Client: The target is a type II toxin-antitoxin system RelE/ParE family toxin from Chelativorans.

Target sequence: MAVEIVWSDEAKEDIQRLLDFIAAENLTAAANYVRGLEDACQKLVDFPQAGRLYRDEARCIVFRNHIILYSYEEQTGQALILTVVDGRRDLDTLLVDRP

Starting minibinder: MKRAEKLLKIFQKAFKRESKKKRPKTPEEKAIVAMKIIEKLAKKFKLSFLEAMLLAVAAGKDSKGVEFYKLMKEIKKELKQ

Backbone model:
């Protein structure tokens, strides 16, 4: 069964911001980043449940200095990319209800 | 190489056409126009979102000479079947 990568609106905005930032300094660096991200997405397609379970069935994988948060629905075969965040700072802020 | 180069030119023409037509002024307006072009062309040419984003970034940077050639090599790798 083929797994499909689906980008949420939030994740699309994350990628647009990130690539615009990288490309402002070095267009080749932006291309290299996309290449690495495509490889990370292929690993999700091959093994959608291999990502570390994070919260409430969400999973994450690490790519460079970023965490890719996604959910996988077996019934539809969809891996929904929820957000792409800076792995050093933003993981805890995804937990808006944390005391 | 020919497919990646053809797609890049298509994106460049689309950005030029929409920029002349809508004349977006703020960065927010430009981002909205760009995302609409990216999604439309990704669907039309059956590109992944990331492939279309890379082409859009390349088209917006007005790549020239050696930098353009290097970029085309990277885009060709991403679009390989």
């Amino acid at each position: 069964m083929a797994v499909e990568i689906v980008w949420s609106d939030e994740a699309k905005e994350d990628i647009q911001r990130l690539l615009d930032f990288i490309a402002a300094e070095n267009l080749t660096a932006a291309a290299n980043y996309v290449r690495g991200l495509e490889d990370a997405c292929q690993k999700l397609v091959d093994f959608p449940q291999a990502g570390r379970l994070y919260r409430d069935e969400a999973r994450c994988i690490v790519f460079r200095n970023h965490i890719i948060l996604y959910s996988y629905e077996e019934q539809t075969g969809q891996a929904l990319i929820l957000t792409v965040v800076d792995g050093r700072r933003d993981l805890d802020t995804l937990l808006v209800d944390r005391p | 190489m020919k497919r990646a180069e053809k797609l890049l030119k298509i994106f460049q023409k689309a950005f030029k056409r929409e920029s002349k037509k809508k004349r977006p002024k703020t960065p927010e307006e430009k981002a909205i126009v760009a995302m609409k072009i990216i999604e439309k062309l990704a669907k039309k040419f059956k590109l992944s979102f990331l492939e279309a984003m890379l082409l859009a970034v390349a088209a917006g940077k007005d790549s020239k000479g050696v930098e353009f050639y290097k970029l085309m090599k990277e885009i060709k790798k991403e679009l390989k079947q």

Consultant: Every structure and every effect on binding here is a computer prediction, not a measurement.

Client: What happens when the binder takes the mutations Met53Phe, Val57Thr and Ser63Gln?

Consultant: The variant is predicted to bind worse than the start. Met53 originally lies against the target's Gln16 and Leu19, Val57 shares that leucine, and Ser63 grazes the target's Leu27. Afterwards the binder has no reliable placement. A rigid ring and a polar hydroxyl may suit the surface around the target's Leu19 poorly, so the start remains the running best.

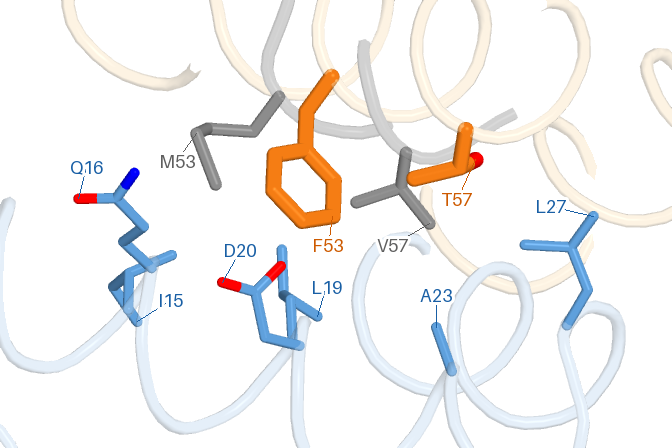
Met53Phe and Val57Thr near the target's Gln16 and Leu19, with old side chains gray, new ones orange and target residues blue. Throughout, dashed lines are the polar contacts of just the one model drawn; the text counts only contacts that most of the models share.

Client: What about Phe49Lys, Leu54Asp and Glu78Gln?

Consultant: Together they are predicted to impair binding. In the start, Phe49 meets the target's Trp7, Lys12 and Ile15, Leu54 covers its Ala30, Ala31 and Val34, and Glu78 rests against its Arg35. The variant cannot be placed with confidence, plausibly because burying charges against largely nonpolar patches strips them of water.

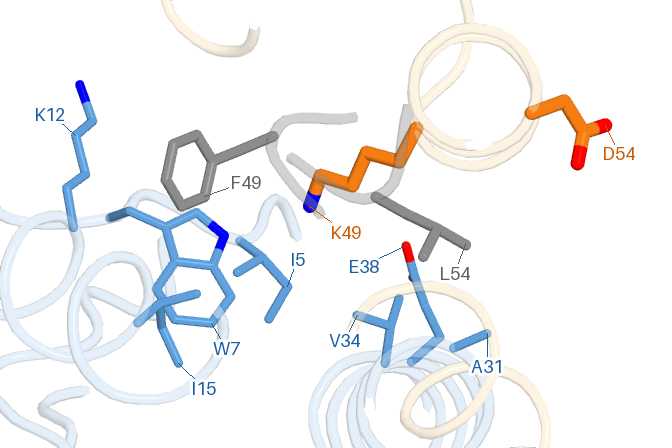
Phe49Lys and Leu54Asp with the target's Trp7, Ile15, Ala31 and Val34.

Client: And Glu51Gln, Leu54Phe and Leu71Ile?

Consultant: This variant underperforms in silico, and its contacts are uncertain. Glu51Gln removes a negative charge near the target's Glu38, which should ease repulsion. Any benefit may be outweighed by a bulky ring against the target's Ala30 and Ala31, or by reshaping Leu71 where it meets the target's Leu27.

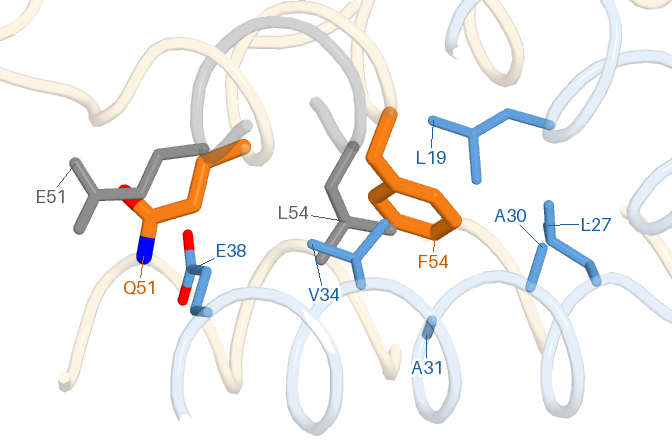
Leu54Phe and Glu51Gln beside the target's Ala30, Ala31, Val34 and Glu38.

Client: How do Phe49Tyr, Glu74Gln and Glu78Ser fare?

Consultant: The modelled interface deteriorates, leaving no dependable arrangement. Tyrosine adds a hydroxyl that may lack a partner by the target's Trp7 and Ile15, and serine may be too short to reach its Arg35. Glu74 has no lasting contact in the start.

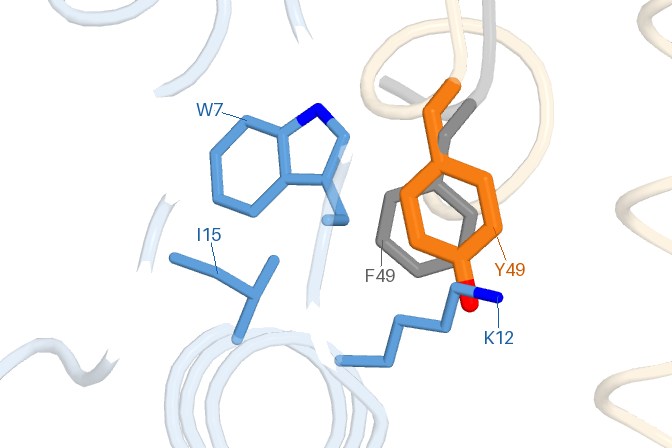
Phe49Tyr beside the target's Trp7, Lys12 and Ile15.

Client: What do Ser63Ile, Lys64Gly and Phe68Leu do?

Consultant: Predicted binding is essentially unchanged. Ile63 turns a glancing loop contact with the target's Leu27 into a fuller one, and Glu78 now meets the target's Glu38. Positions 64 and 68 have no regular partner before or after. The extra contact brings no evident advantage, and the start stays the running best.

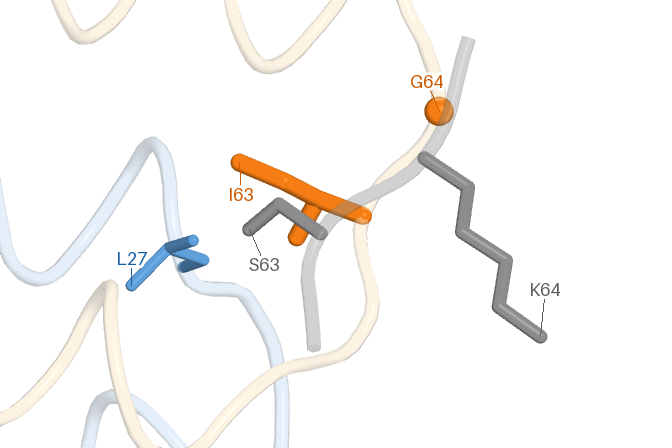
Ser63Ile and Lys64Gly with the target's Leu27.

Client: Suppose the mutations are Glu39Phe, Val57Pro and Glu78Ser.

Consultant: That is a predicted loss, with no trustworthy model of the complex. Phenylalanine cannot keep Glu39's salt bridge to the target's Lys12. Proline lacks the backbone hydrogen a helix needs, so it may distort the binder's third helix where Val57 meets the target's Leu19.

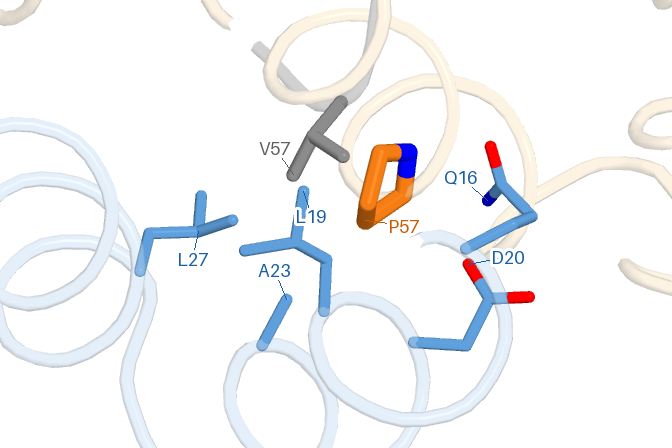
Val57Pro near the target's Leu19 and Ala23.

Client: What of Phe49Val, Leu54Met and Glu78Asn?

Consultant: The variant is predicted to bind worse, and its position on the target is unresolved. Both 49 and 54 stay hydrophobic, so shape may matter too. Valine offers less surface to the target's Trp7 and Ile15, and methionine is floppier than leucine against its Val34. The shorter side chain at 78 could also contribute.

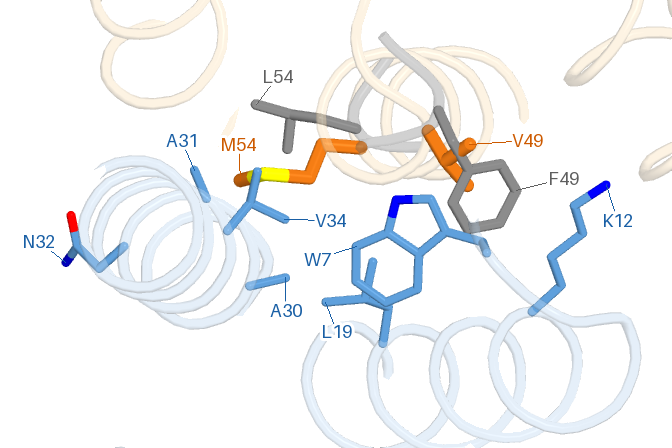
Phe49Val and Leu54Met with the target's Trp7, Lys12, Ala31 and Val34.

Client: And Leu50Ile, Ser63Glu and Lys77Glu?

Consultant: They underperform in silico and give no credible placement. Leu50 in the third helix contacts the target's Trp7, Leu37 and Glu38, and isoleucine, branching nearer the backbone, may fit less well. Glu63 also puts a charge near the target's Leu27, while Lys77 has no consistent contact to lose.

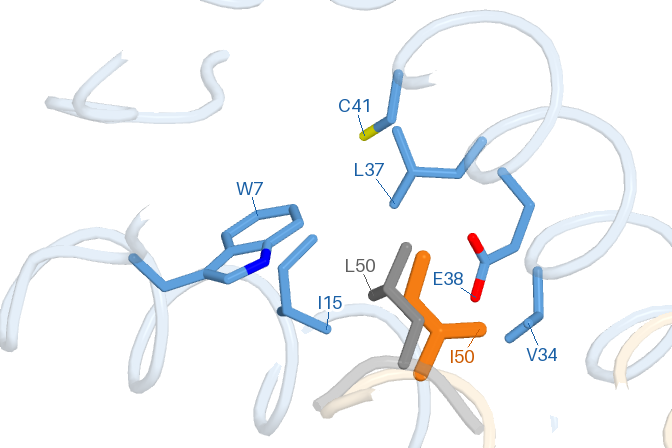
Leu50Ile among the target's Trp7, Val34, Leu37 and Glu38.

Client: How about Met53Lys, Val66Pro and Glu78Ile?

Consultant: This is a large predicted gain, and the variant becomes the running best. Lys53 keeps methionine's contacts with the target's Gln16 and Leu19 and adds a salt bridge to its Asp20. A long carbon chain with a charged tip seems well suited to a greasy patch edged by an acid. Ile78 still meets the target's Arg35 and adds nonpolar contact with its Val34. Position 66 stays off the interface.

Elsewhere, the binder's Ala31 gains a backbone hydrogen bond to the target's Gln16, though Glu39 now sits near the like-charged target Asp9. No single mutation can take the credit, and all three carry forward.

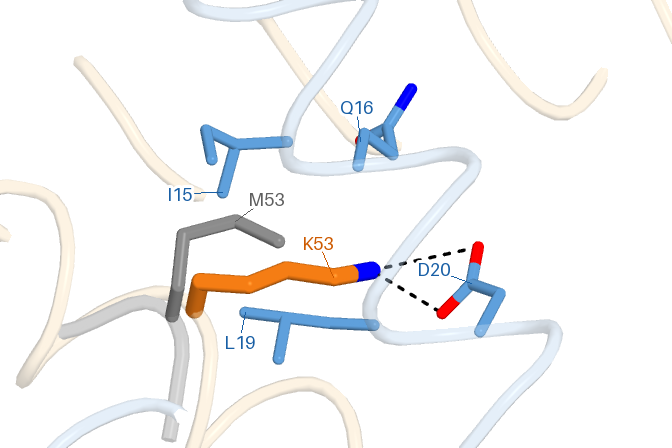
Met53Lys beside the target's Gln16, Leu19 and Asp20.

Client: On that design, what do Ala4Pro, Ser48Thr and Lys61Val do?

Consultant: The modelled interface improves greatly, making this the running best. The contacts do not explain why. Position 4 remains without a partner, 48 still skims the target's Glu38, and 61 still meets its Leu27. Valine may be a better nonpolar neighbor for that leucine, but its effect is not isolated.

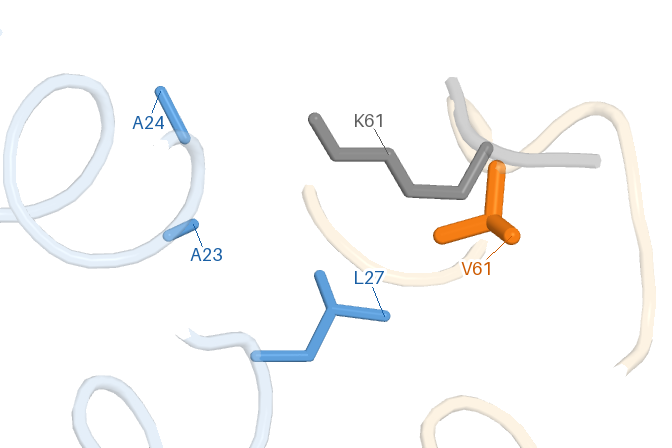
Lys61Val near the target's Ala23, Ala24 and Leu27.

Client: What follows from adding Lys2Ser, Glu18Ala and Ala42Lys?

Consultant: The variant is predicted to bind worse than the running best and is not kept. None of the original residues holds the target, yet the binder shifts. Ser2 reaches the target's Arg35, Pro4 its Val34 and Arg35, and Leu8 its Leu27. Meanwhile Met35 leaves the target's Lys12 and Gln16, and the backbone hydrogen bond to that glutamine disappears. The new contacts apparently fail to compensate.

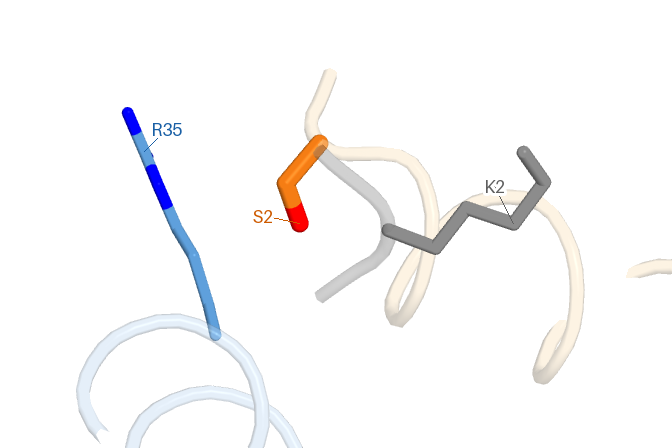
Lys2Ser with the target's Arg35.

Client: And Thr48Ser, Lys53Gln and Leu71Val?

Consultant: They are predicted to impair binding severely. Ser48 gains a hydrogen bond to the target's Glu38. Gln53 stays against the target's Gln16 and Leu19 and bonds to the backbone of its Lys12, but loses the salt bridge to its Asp20. The shorter Val71 no longer holds the target's Leu27.

The binder's Ala31 and Met35 also let go of the target's Gln16, and Glu74 loses the salt bridge to the target's Arg35 that it makes in the running best. New hydrogen bonds seem a poor trade for these charge pairs and packing.

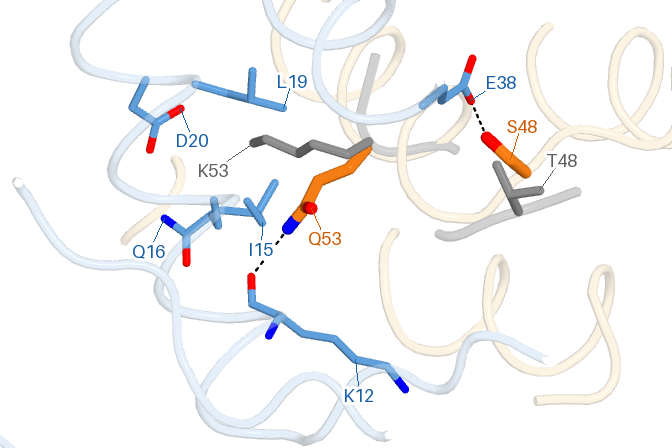
Lys53Gln and Thr48Ser with the target's Lys12, Gln16, Asp20 and Glu38.

Client: What about Met35Lys, Leu54Val and Lys70His?

Consultant: The predicted loss is large, and the binder finds no convincing position. Met35 lies against the target's Lys12 and Gln16, where another lysine could be repelled. Valine may be too short to replace Leu54 over the target's Ala30, Ala31 and Val34. Lys70 only brushes the target's Thr28 beforehand.

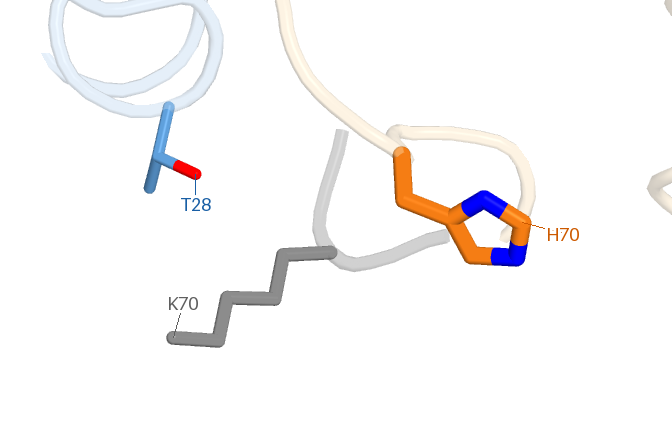
Lys70His beside the target's Thr28.

Client: How do Ala34Leu, Leu54Arg and Ile78Val compare?

Consultant: They underperform badly in silico, with no reliable contacts to inspect. Arginine brings bulk and charge to Leu54's nonpolar site, and valine trims the side chain facing the target's Val34 and Arg35. The binder's Ala34 just reaches the target's Gln16, so leucine might crowd it.

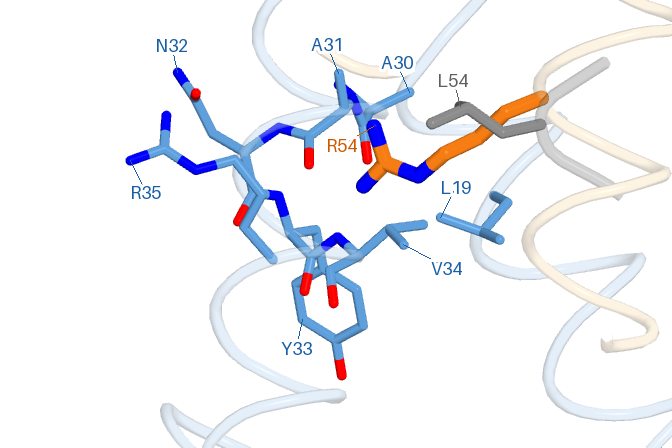
Leu54Arg with the target's Ala30, Ala31, Val34 and Arg35.

Client: And Pro27Leu, Ser63Gly and Ile78Glu?

Consultant: The modelled interface deteriorates sharply. Binder positions 27 and 63 have no stable partner either way, but Glu78 loses isoleucine's hold on the target's Val34 and Arg35. The binder shifts, and although Leu50 gains the target's Glu38, Glu74 leaves the target's Ala31 and Arg35 and the backbone bond to its Gln16 breaks. This fits a preference for isoleucine at 78 without proving it.

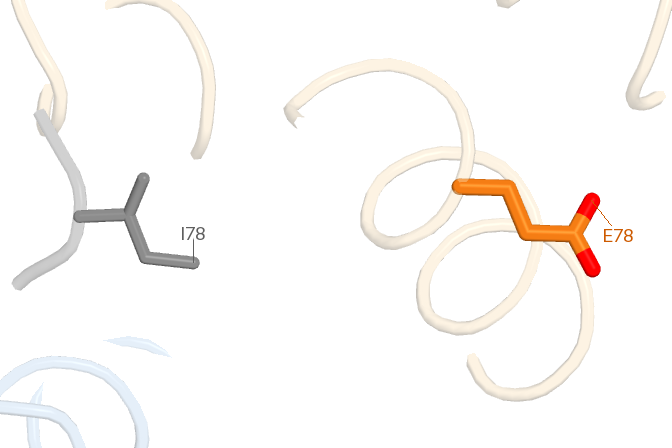
Ile78Glu, with no target residue near enough to be drawn.

Client: What happens with Glu67Ala, Lys70Arg and Glu74Phe?

Consultant: The variant is predicted to bind far worse, and its placement is uncertain. Glu74 rests on the target's Ala31 and pairs with its Arg35, a salt bridge phenylalanine cannot make. That seems the likeliest cause, since Glu67 and Lys70 make only light contact around the target's Thr28.

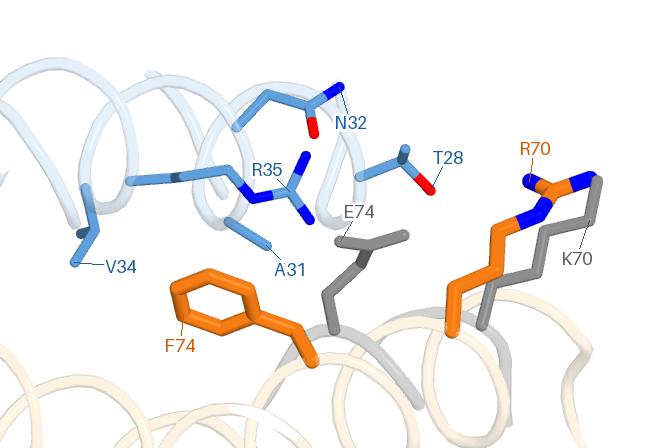
Glu74Phe and Lys70Arg near the target's Thr28, Ala31 and Arg35.

Client: And with Met35Trp, Phe49Met and Phe68Val?

Consultant: They bring a large predicted loss and no well-defined complex. Tryptophan may be too bulky for Met35's place by the target's Lys12 and Gln16, while Met49 gives up the aromatic ring beside its Trp7. Phe68 has only a marginal contact with the target's Leu27 to lose.

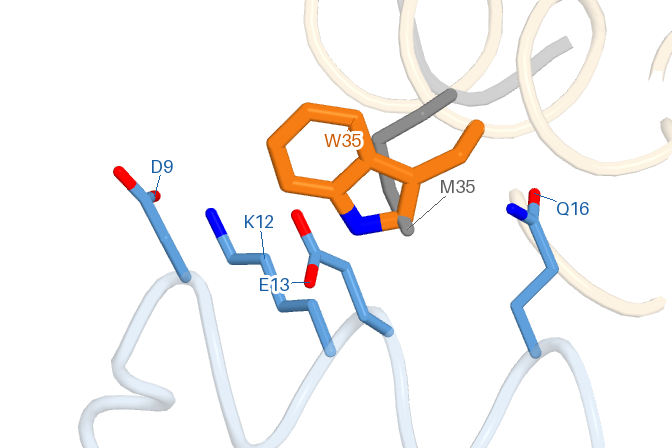
Met35Trp beside the target's Asp9, Lys12, Glu13 and Gln16.

Client: Which design comes out best overall?

Consultant: The one carrying Ala4Pro, Ser48Thr, Met53Lys, Lys61Val, Val66Pro and Glu78Ile. It is predicted to bind far better than the start, with a confidently modelled interface.

Its sequence: MKRPEKLLKIFQKAFKRESKKKRPKTPEEKAIVAMKIIEKLAKKFKLTFLEAKLLAVAAGVDSKGPEFYKLMKEIKKILKQ

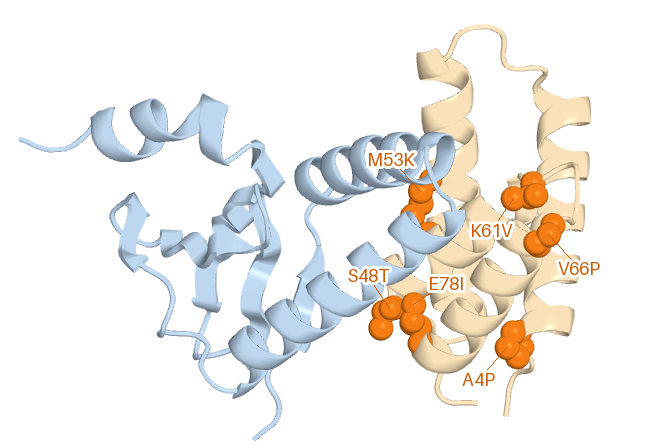
The whole final complex, with the target pale blue, the binder pale orange and side chains that differ from the start as orange spheres.

Client: So what does this target want from a binder?

Consultant: The predictions favor a closely fitted hydrophobic center on the target's helices. That means aromatic Phe49 by the target's Trp7 and Ile15, Leu50 by its Trp7, Val34 and Leu37, and Leu54 over its Ala30, Ala31 and Val34. Nonpolar side chains extend the patch, with Val57 at the target's Ala23, Val61 and Leu71 at its Leu27, and Ile78 at its Val34 and Arg35.

Around that center they favor complementary charges: Lys53 for the target's Asp20, Glu39 for its Lys12 and Glu74 for its Arg35. The binder's flexible Met35 and the backbone of its Ala31 hold the target's Gln16.

Because the mutations come in groups, each preference is an inference. Still, the predictions argue against charging or reshaping positions 49 and 54, putting proline at 57, shortening 71 or 78, and giving up the salt bridges.